# A minibinder against a barstar-domain protein

The target is a barstar (barnase inhibitor) domain-containing protein from Gammaproteobacteria.

Target sequence: MSTAASQPAAITWWPRGQLDQPAIALDAGNKLNKSTLLRALSESFRFPDYFGGNWDAAYDLLLDEVDQLTAPALWRFSIDGAAEVDKADLADWIQLMADLCAYAESREHGLRVEIYSDAQVE

Starting binder, 63 residues: NPPRSAARPNAEGRYTLRDILERMDRFLIAFNRARRRGASDEDLLGLIRDLLAFLEAVRRAPQ

Backbone model:
């Protein structure tokens, strides 16, 4: 285990009650799982019809979004407190976001992700 | 306002050569990440099929 020098977190969690601007809901039908997470991304970023519905395909398409940034971006997401959360699926989604933030940094794009939820990944 | 994806055609339904080349470069980045993650053969073939579907959309698009 190693610890790098402190940097501002690219992914930040906020209490749900602090949400005062539009955010992409990660849950649907009181559930959060791979299906709801991928649908939230595909709909919000308007993935093309050939999207195969998996994490690696989503990463591929979101690289394009990051490369098109012309200014620092803030991607805002929300999770309803009543949603039944699949923790493994959420962890995969968080890793996807982390990889995108790292890619953005490597290309000198500013990308931050904010998640508004009363549950926090520990 | 939803963000845009360069994987889609422009407002006139066309793809530029630059769009196509950038898509292929990003495909390689994503494909190599999937391999490092230990993605299954099925998932890797799925990425290839998505690239082929994109190229078919390019072929059918107006010039």
């Amino acid at each position: 285990m190693s610890t790098a020098a402190s940097q501002p977190a690219a992914i930040t969690w906020w209490p749900r009650g602090q949400l005062d601007q539009p955010a992409i809901a990660l849950d649907a039908g009181n559930k959060l799982n791979k299906s709801t997470l991928l649908r939230a991304l595909s709909e919000s970023f308007r993935f093309p019809d050939y999207f195969g519905g998996n994490w690696d395909a989503a990463y591929d398409l979101l690289l394009d979004e990051v490369d098109q940034l012309t200014a620092p971006a803030l991607w805002r997401f929300s999770i309803d407190g009543a949603a039944e959360v699949d923790k493994a699926d959420l962890a995969d989604w968080i890793q996807l976001m982390a990889d995108l933030c790292a890619y953005a940094e490597s290309r000198e794009h500013g990308l931050r992700v904010e998640i508004y939820s009363d549950a926090q990944v520990e | 306002n939803p963000p845009r994806s360069a994987a889609r055609p422009n407002a006139e339904g066309r793809y530029t050569l630059r769009d196509i080349l950038e898509r292929m470069d990003r495909f390689l980045i994503a494909f190599n990440r999937a391999r490092r993650r230990g993605a299954s053969d099925e998932d890797l073939l799925g990425l290839i099929r998505d690239l082929l579907a994109f190229l078919e959309a390019v072929r059918r698009a107006p010039q």

The site is a largely helical, acidic surface. Target D56, D60, D64, D67 and D99 supply negative charge, while target Y50, Y59, L63 and Y103 offer places to pack. The binder meets it with an N-terminal loop, an arginine-rich helix 1 and a neighbouring helix 2. All structures and outcomes here are predicted, and none is measured. Each step mutates the working design, the best variant so far, and is compared with it.

## Helix 2 beside target Y50

Step 1 is F54→G in helix 2, where the phenylalanine has no consistent contact with the target. Predicted affinity increases sharply, and the mutation is kept. The glycine only grazes target Y50, so the contacts do not explain the gain.

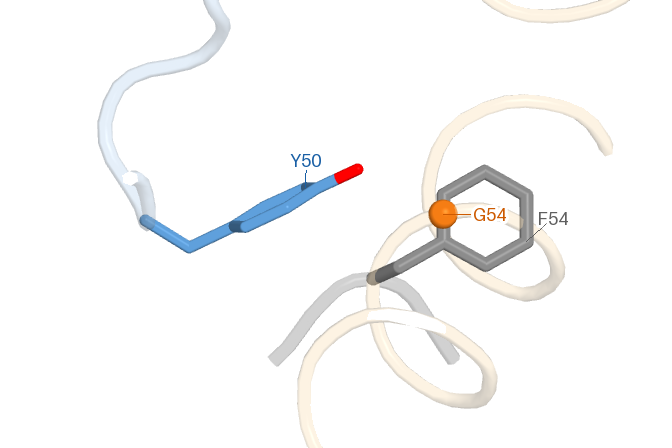
Binder F54→G near target Y50, with the old side chain in gray, the new in orange and the target in blue. Dashes in these pictures mark polar contacts in a single prediction; the text counts only contacts that most of the models share.

## Helix 1 around target D56

Step 2, R33→K, replaces an arginine that forms salt bridges with target D56 and D99 and lies against Y59 and D99. The modelled interface deteriorates badly, so R33 stays. The variant cannot be placed on the target with confidence. Since lysine keeps the charge, the position probably needs arginine's longer reach and broad guanidinium group to span the acids.

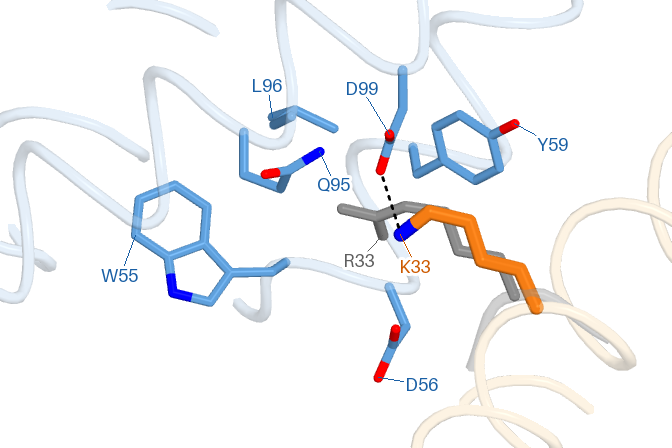
Binder R33→K with target W55, D56, Y59, Q95, L96 and D99.

Step 3 makes A34→K at the next residue, whose methyl group rests on target D56. Predicted affinity decreases steeply, and the alanine is retained. No reliable binding pose emerges. A positive charge might seem suited to an aspartate, but there may be too little room for a long side chain.

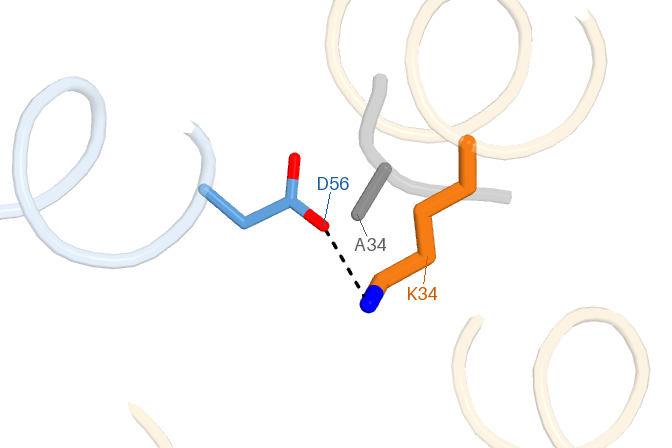
Binder A34→K beside target D56.

## The N-terminal loop

Step 4 is A7→T, at a loop alanine that brushes target D64 and Q68. Predicted affinity holds about level, and the working design is unchanged. Threonine finds no lasting partner, and binder P3 loses its packing against target F45, which suggests that these contacts contribute little.

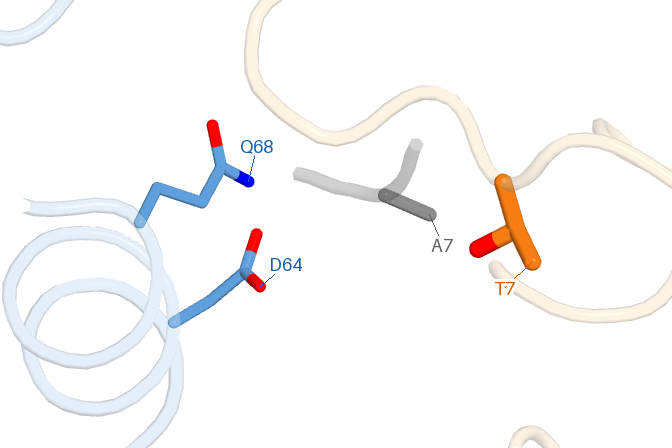
Binder A7→T with target D64 and Q68.

## The helical face, from target Y50 to D99

In step 5, D50→Q changes a helix 2 aspartate that leans on target Y50 and sits near the like charge of target D60. The modelled interface improves, and Q50 joins the working design. The glutamine packs against target Y50, A57 and L61, and hydrogen-bonds to D60 and the backbone of G52 and A57. The likely benefit is that a neutral amide removes the repulsion while donating hydrogen bonds that a carboxylate cannot.

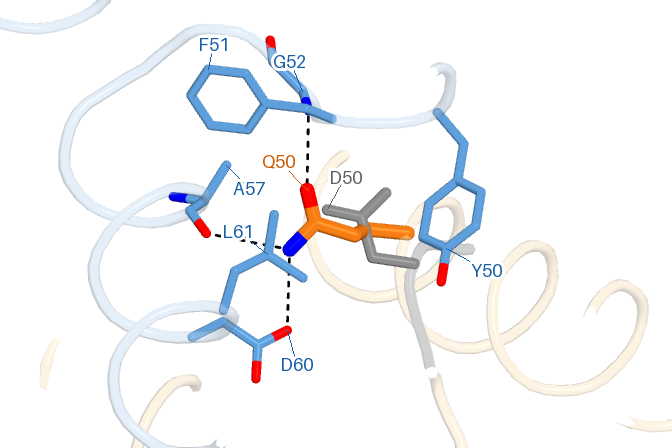
Binder D50→Q among target Y50, F51, G52, A57, D60 and L61.

Step 6, R33→I, returns to the arginine that links target D56 and D99 across Y59. There is a large decrease in predicted affinity, and the mutation is dropped. Isoleucine still touches target Y59 but cannot form salt bridges. Binder R37 picks up target D99 without making good the loss, so hydrophobic packing alone appears insufficient at position 33.

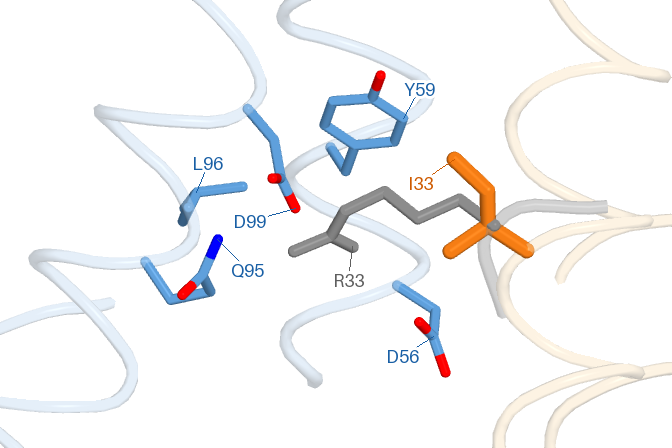
Binder R33→I with target D56, Y59, Q95, L96 and D99.

Step 7 makes A30→S in helix 1, where alanine sits against target Y59 and D60. The modelled interface is about as good as before, so A30 remains. Serine preserves that packing and adds a hydrogen bond to target D60. The cost of burying a hydroxyl, or serine's lower helix propensity, may cancel the benefit.

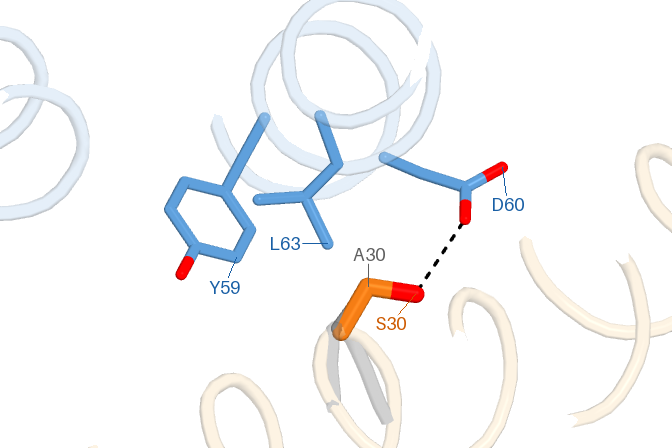
Binder A30→S with target Y59, D60 and L63.

Step 8, G54→F, reverses step 1 at a glycine that only skims target Y50. Predicted affinity increases, and phenylalanine is carried forward. This time the ring packs against target Y50. Binder A7 also gains packing with target P48 and a backbone hydrogen bond to D64, and binder R23 settles against target D64. The only sequence difference between this comparison and step 1 is D50→Q, so the value of F54 seems to depend on that neighbour one helical turn away.

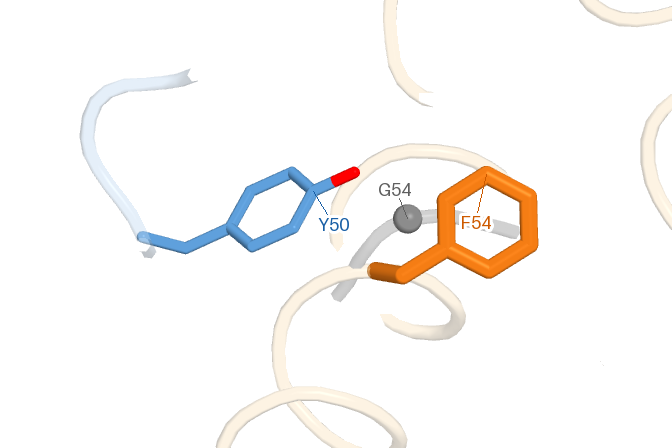
Binder G54→F beside target Y50.

## The loop and the flanks of the helices

Step 9 is M24→H, at a helix 1 methionine with no regular target partner. Predicted affinity is essentially unchanged, and M24 stays. Histidine also fails to engage the target, which probably explains the tolerance.

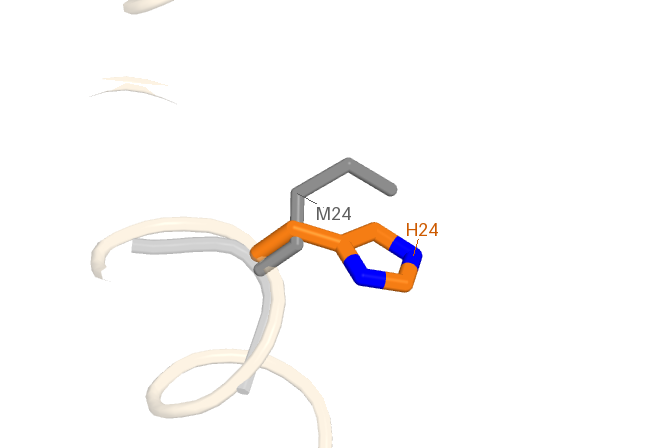
Binder M24→H, with no target residue near enough to draw.

Step 10 combines S5→P, R18→Q, L21→A and F54→Y. Loop residue S5 hydrogen-bonds to target D64 and, through its backbone, to Q68. Binder F54 rests on target Y50, while R18 and L21 in helix 1 make no sustained target contact. The modelled interface deteriorates, and the set is discarded.

Proline gives up the serine's hydrogen bonds and lies against target R46, and the new tyrosine scarcely reaches target Y50. Binder A6 gains packing with target D64, but binder A7 and R23 lose theirs with target P48 and D64, respectively. Binder R8 also loses a hydrogen bond to the backbone of target R46. A shifted loop or looser aromatic packing could be responsible, but no single mutation can be blamed.

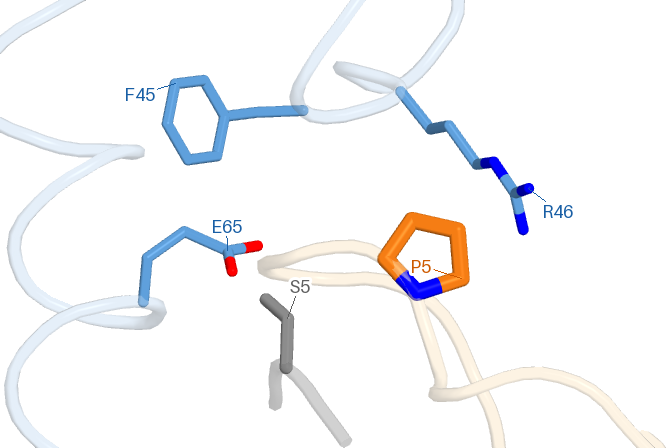
Binder S5→P with target F45, R46 and E65, the old binder overlaid on the new pose.

Step 11, E22→A, removes a helix 1 glutamate that has no stable hold on the target. Predicted affinity stays about the same, and the mutation is not adopted. Alanine likewise stays clear, so the charge here may be too far from the target's acids to matter.

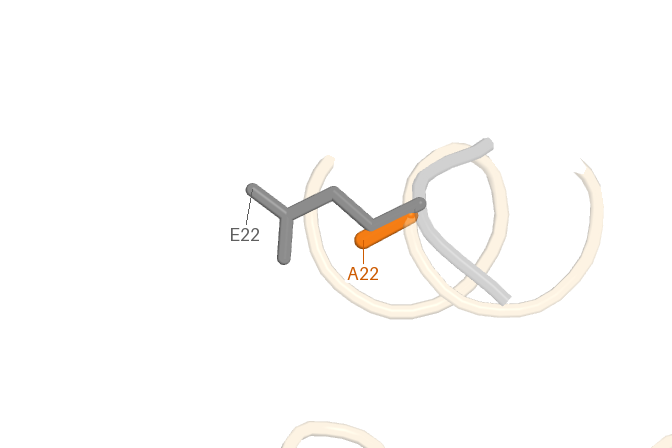
Binder E22→A, with no target residue within drawing distance.

## Around target D64 and D67, and across both helices

Step 12 brings together A7→S, L17→Y, R23→K and R26→K. Binder A7 touches target P48 and makes backbone hydrogen bonds to Y50 and D64. In helix 1, L17 has no consistent target contact, R23 pairs with target D60 and D64, and R26 pairs with target D64 and D67 while lying along L63. Predicted affinity decreases, leaving the working design as it is.

Both lysines keep the salt bridges, although K23 no longer packs against target D64. Binder S7 hydrogen-bonds to target Y50 and D64 but leaves P48, and binder Y17 finds no partner. Binder S5 loses its bond to target D64, and binder I29 its contact with target Y103. Several small losses may add up, though their separate effects are unresolved.

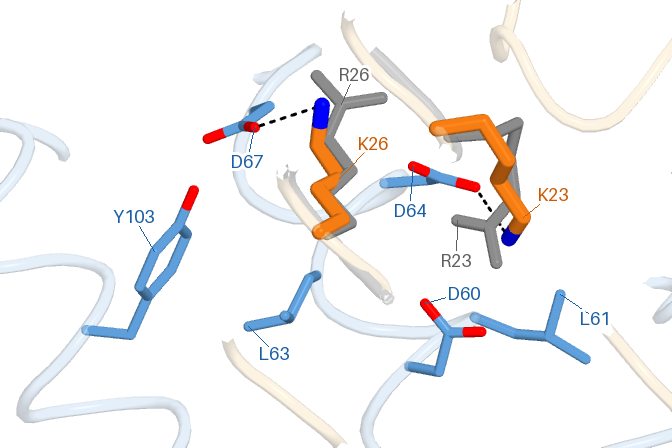
Binder R26→K and R23→K with target D60, L61, L63, D64, D67 and Y103.

Step 13 applies S5→L, R23→N, F27→N and R33→Y. Beforehand, binder S5 bonds to target D64 and Q68, and F27 in helix 1 lightly touches target D60. Binder R23 bridges target D60 and D64, and binder R33 bridges target D56 and D99. The modelled interface deteriorates severely, and nothing is kept. The pose is too uncertain to assign contacts. Losing R33 is a plausible cause given steps 2 and 6, but the other mutations may contribute.

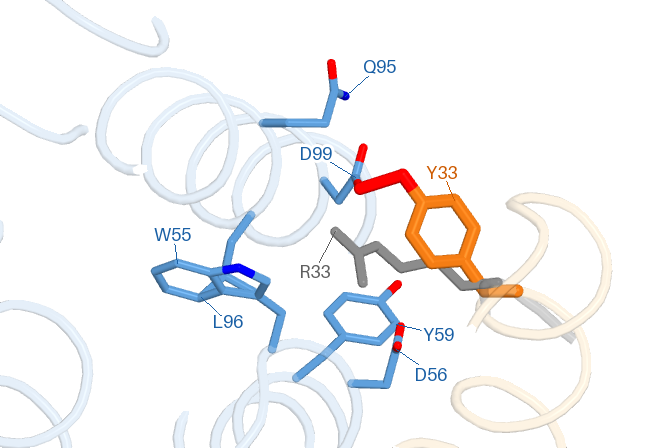
Binder R33→Y with target W55, D56, Y59, Q95, L96 and D99.

Step 14 combines E22→A, R26→K, L51→Q and A53→G. Binder R26 lies along target L63 and pairs with D64 and D67, and A53 in helix 2 sits on target Y50. Neither binder E22 nor L51, also in helix 2, regularly meets the target. Predicted affinity increases, and all four mutations enter the working design.

Binder K26 keeps target L63 and D67 but releases D64, which binder A22 just grazes. Binder Q51 stays off the target, and G53 hardly touches target Y50. New packing appears between binder R8 and target R46, binder Q50 and target F51, and binder A57 and target Y50. Meanwhile, target D64 loses its hydrogen bonds with binder S5 and A7 and its packing with binder R23. The binder may be seating itself differently around target Y50. The credit belongs to the set, since E22→A alone is neutral and the others are not tested singly.

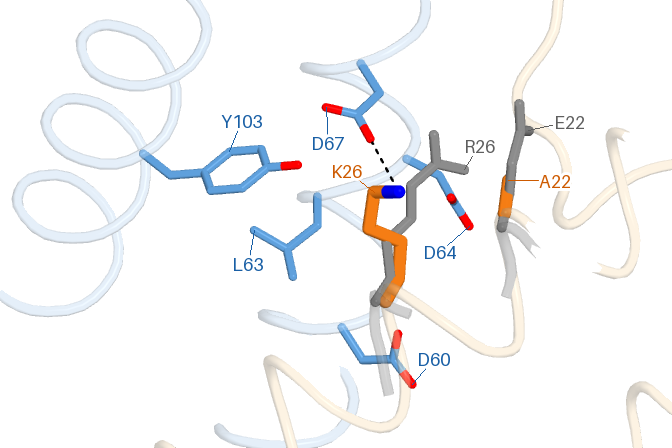
Binder R26→K and E22→A with target D60, L63, D64, D67 and Y103.

## The rim of the site

Step 15 is R37→K, at a helix 1 arginine that now only brushes target Q95 and D99. Predicted affinity shows no clear change, so R37 stays. Lysine forms a salt bridge with target D56, which may add little because binder R33 already pairs with that acid.

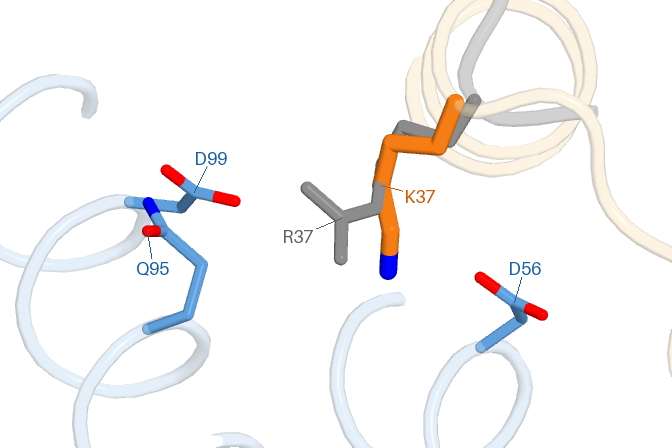
Binder R37→K with target D56, Q95 and D99.

Step 16, A7→Y, enlarges the loop alanine that touches target P48 and bonds through its backbone to Y50. The modelled interface rates about the same, and A7 is retained. Tyrosine packs against target F47, P48, L61, D64 and E65, and hydrogen-bonds to E65 and the F45 backbone. Binder S5 gains contacts with target D64 and E65. However, binder R8 parts from target R46, losing packing and a hydrogen bond along with a close like charge. The loop appears to exchange one arrangement for another of similar worth.

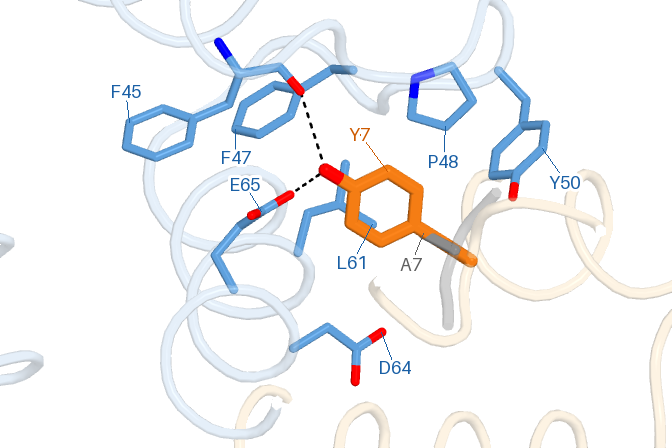
Binder A7→Y among target F45, F47, P48, Y50, L61, D64 and E65.

## The whole interface

The best design overall comes from step 14 and carries D50→Q, E22→A, R26→K, L51→Q and A53→G. Its predicted affinity is far higher than that of the start, and its interface is modelled with confidence.

Final binder: NPPRSAARPNAEGRYTLRDILARMDKFLIAFNRARRRGASDEDLLGLIRQQLGFLEAVRRAPQ

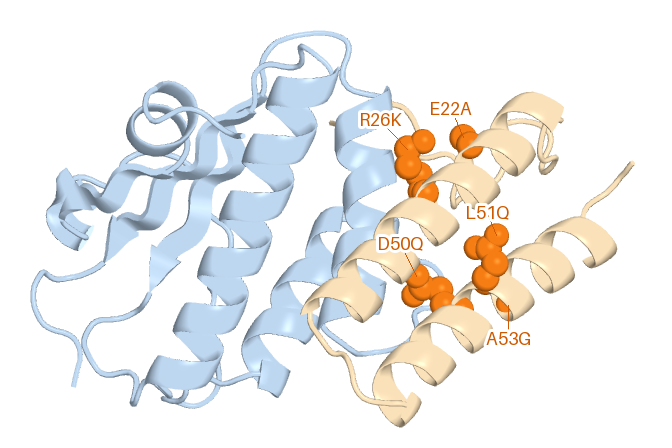
The final complex, with the target in pale blue, the binder in pale orange and side chains that differ from the start as orange spheres.

The predictions favor arginine at binder position 33, reaching across target Y59 to D56 and D99, and a small residue at position 34. At position 50 they prefer glutamine, which can hydrogen-bond to target D60 and the nearby backbone. With that glutamine present, phenylalanine at 54 is favored against target Y50. Positive side chains at binder 23 and 26 meet target D60, D64 and D67, with lysine acceptable at 26 in the final combination. Binder I29 and L47 supply nonpolar packing, though neither is varied, and position 30 takes alanine or serine.

Binder positions 7, 22, 24 and 37 tolerate the single mutations tried, and extra contacts there do not necessarily raise predicted affinity. The changes to avoid, according to the predictions, are replacing R33 even with lysine, putting a long side chain such as lysine at 34, and leaving an acid at 50 beside target D60.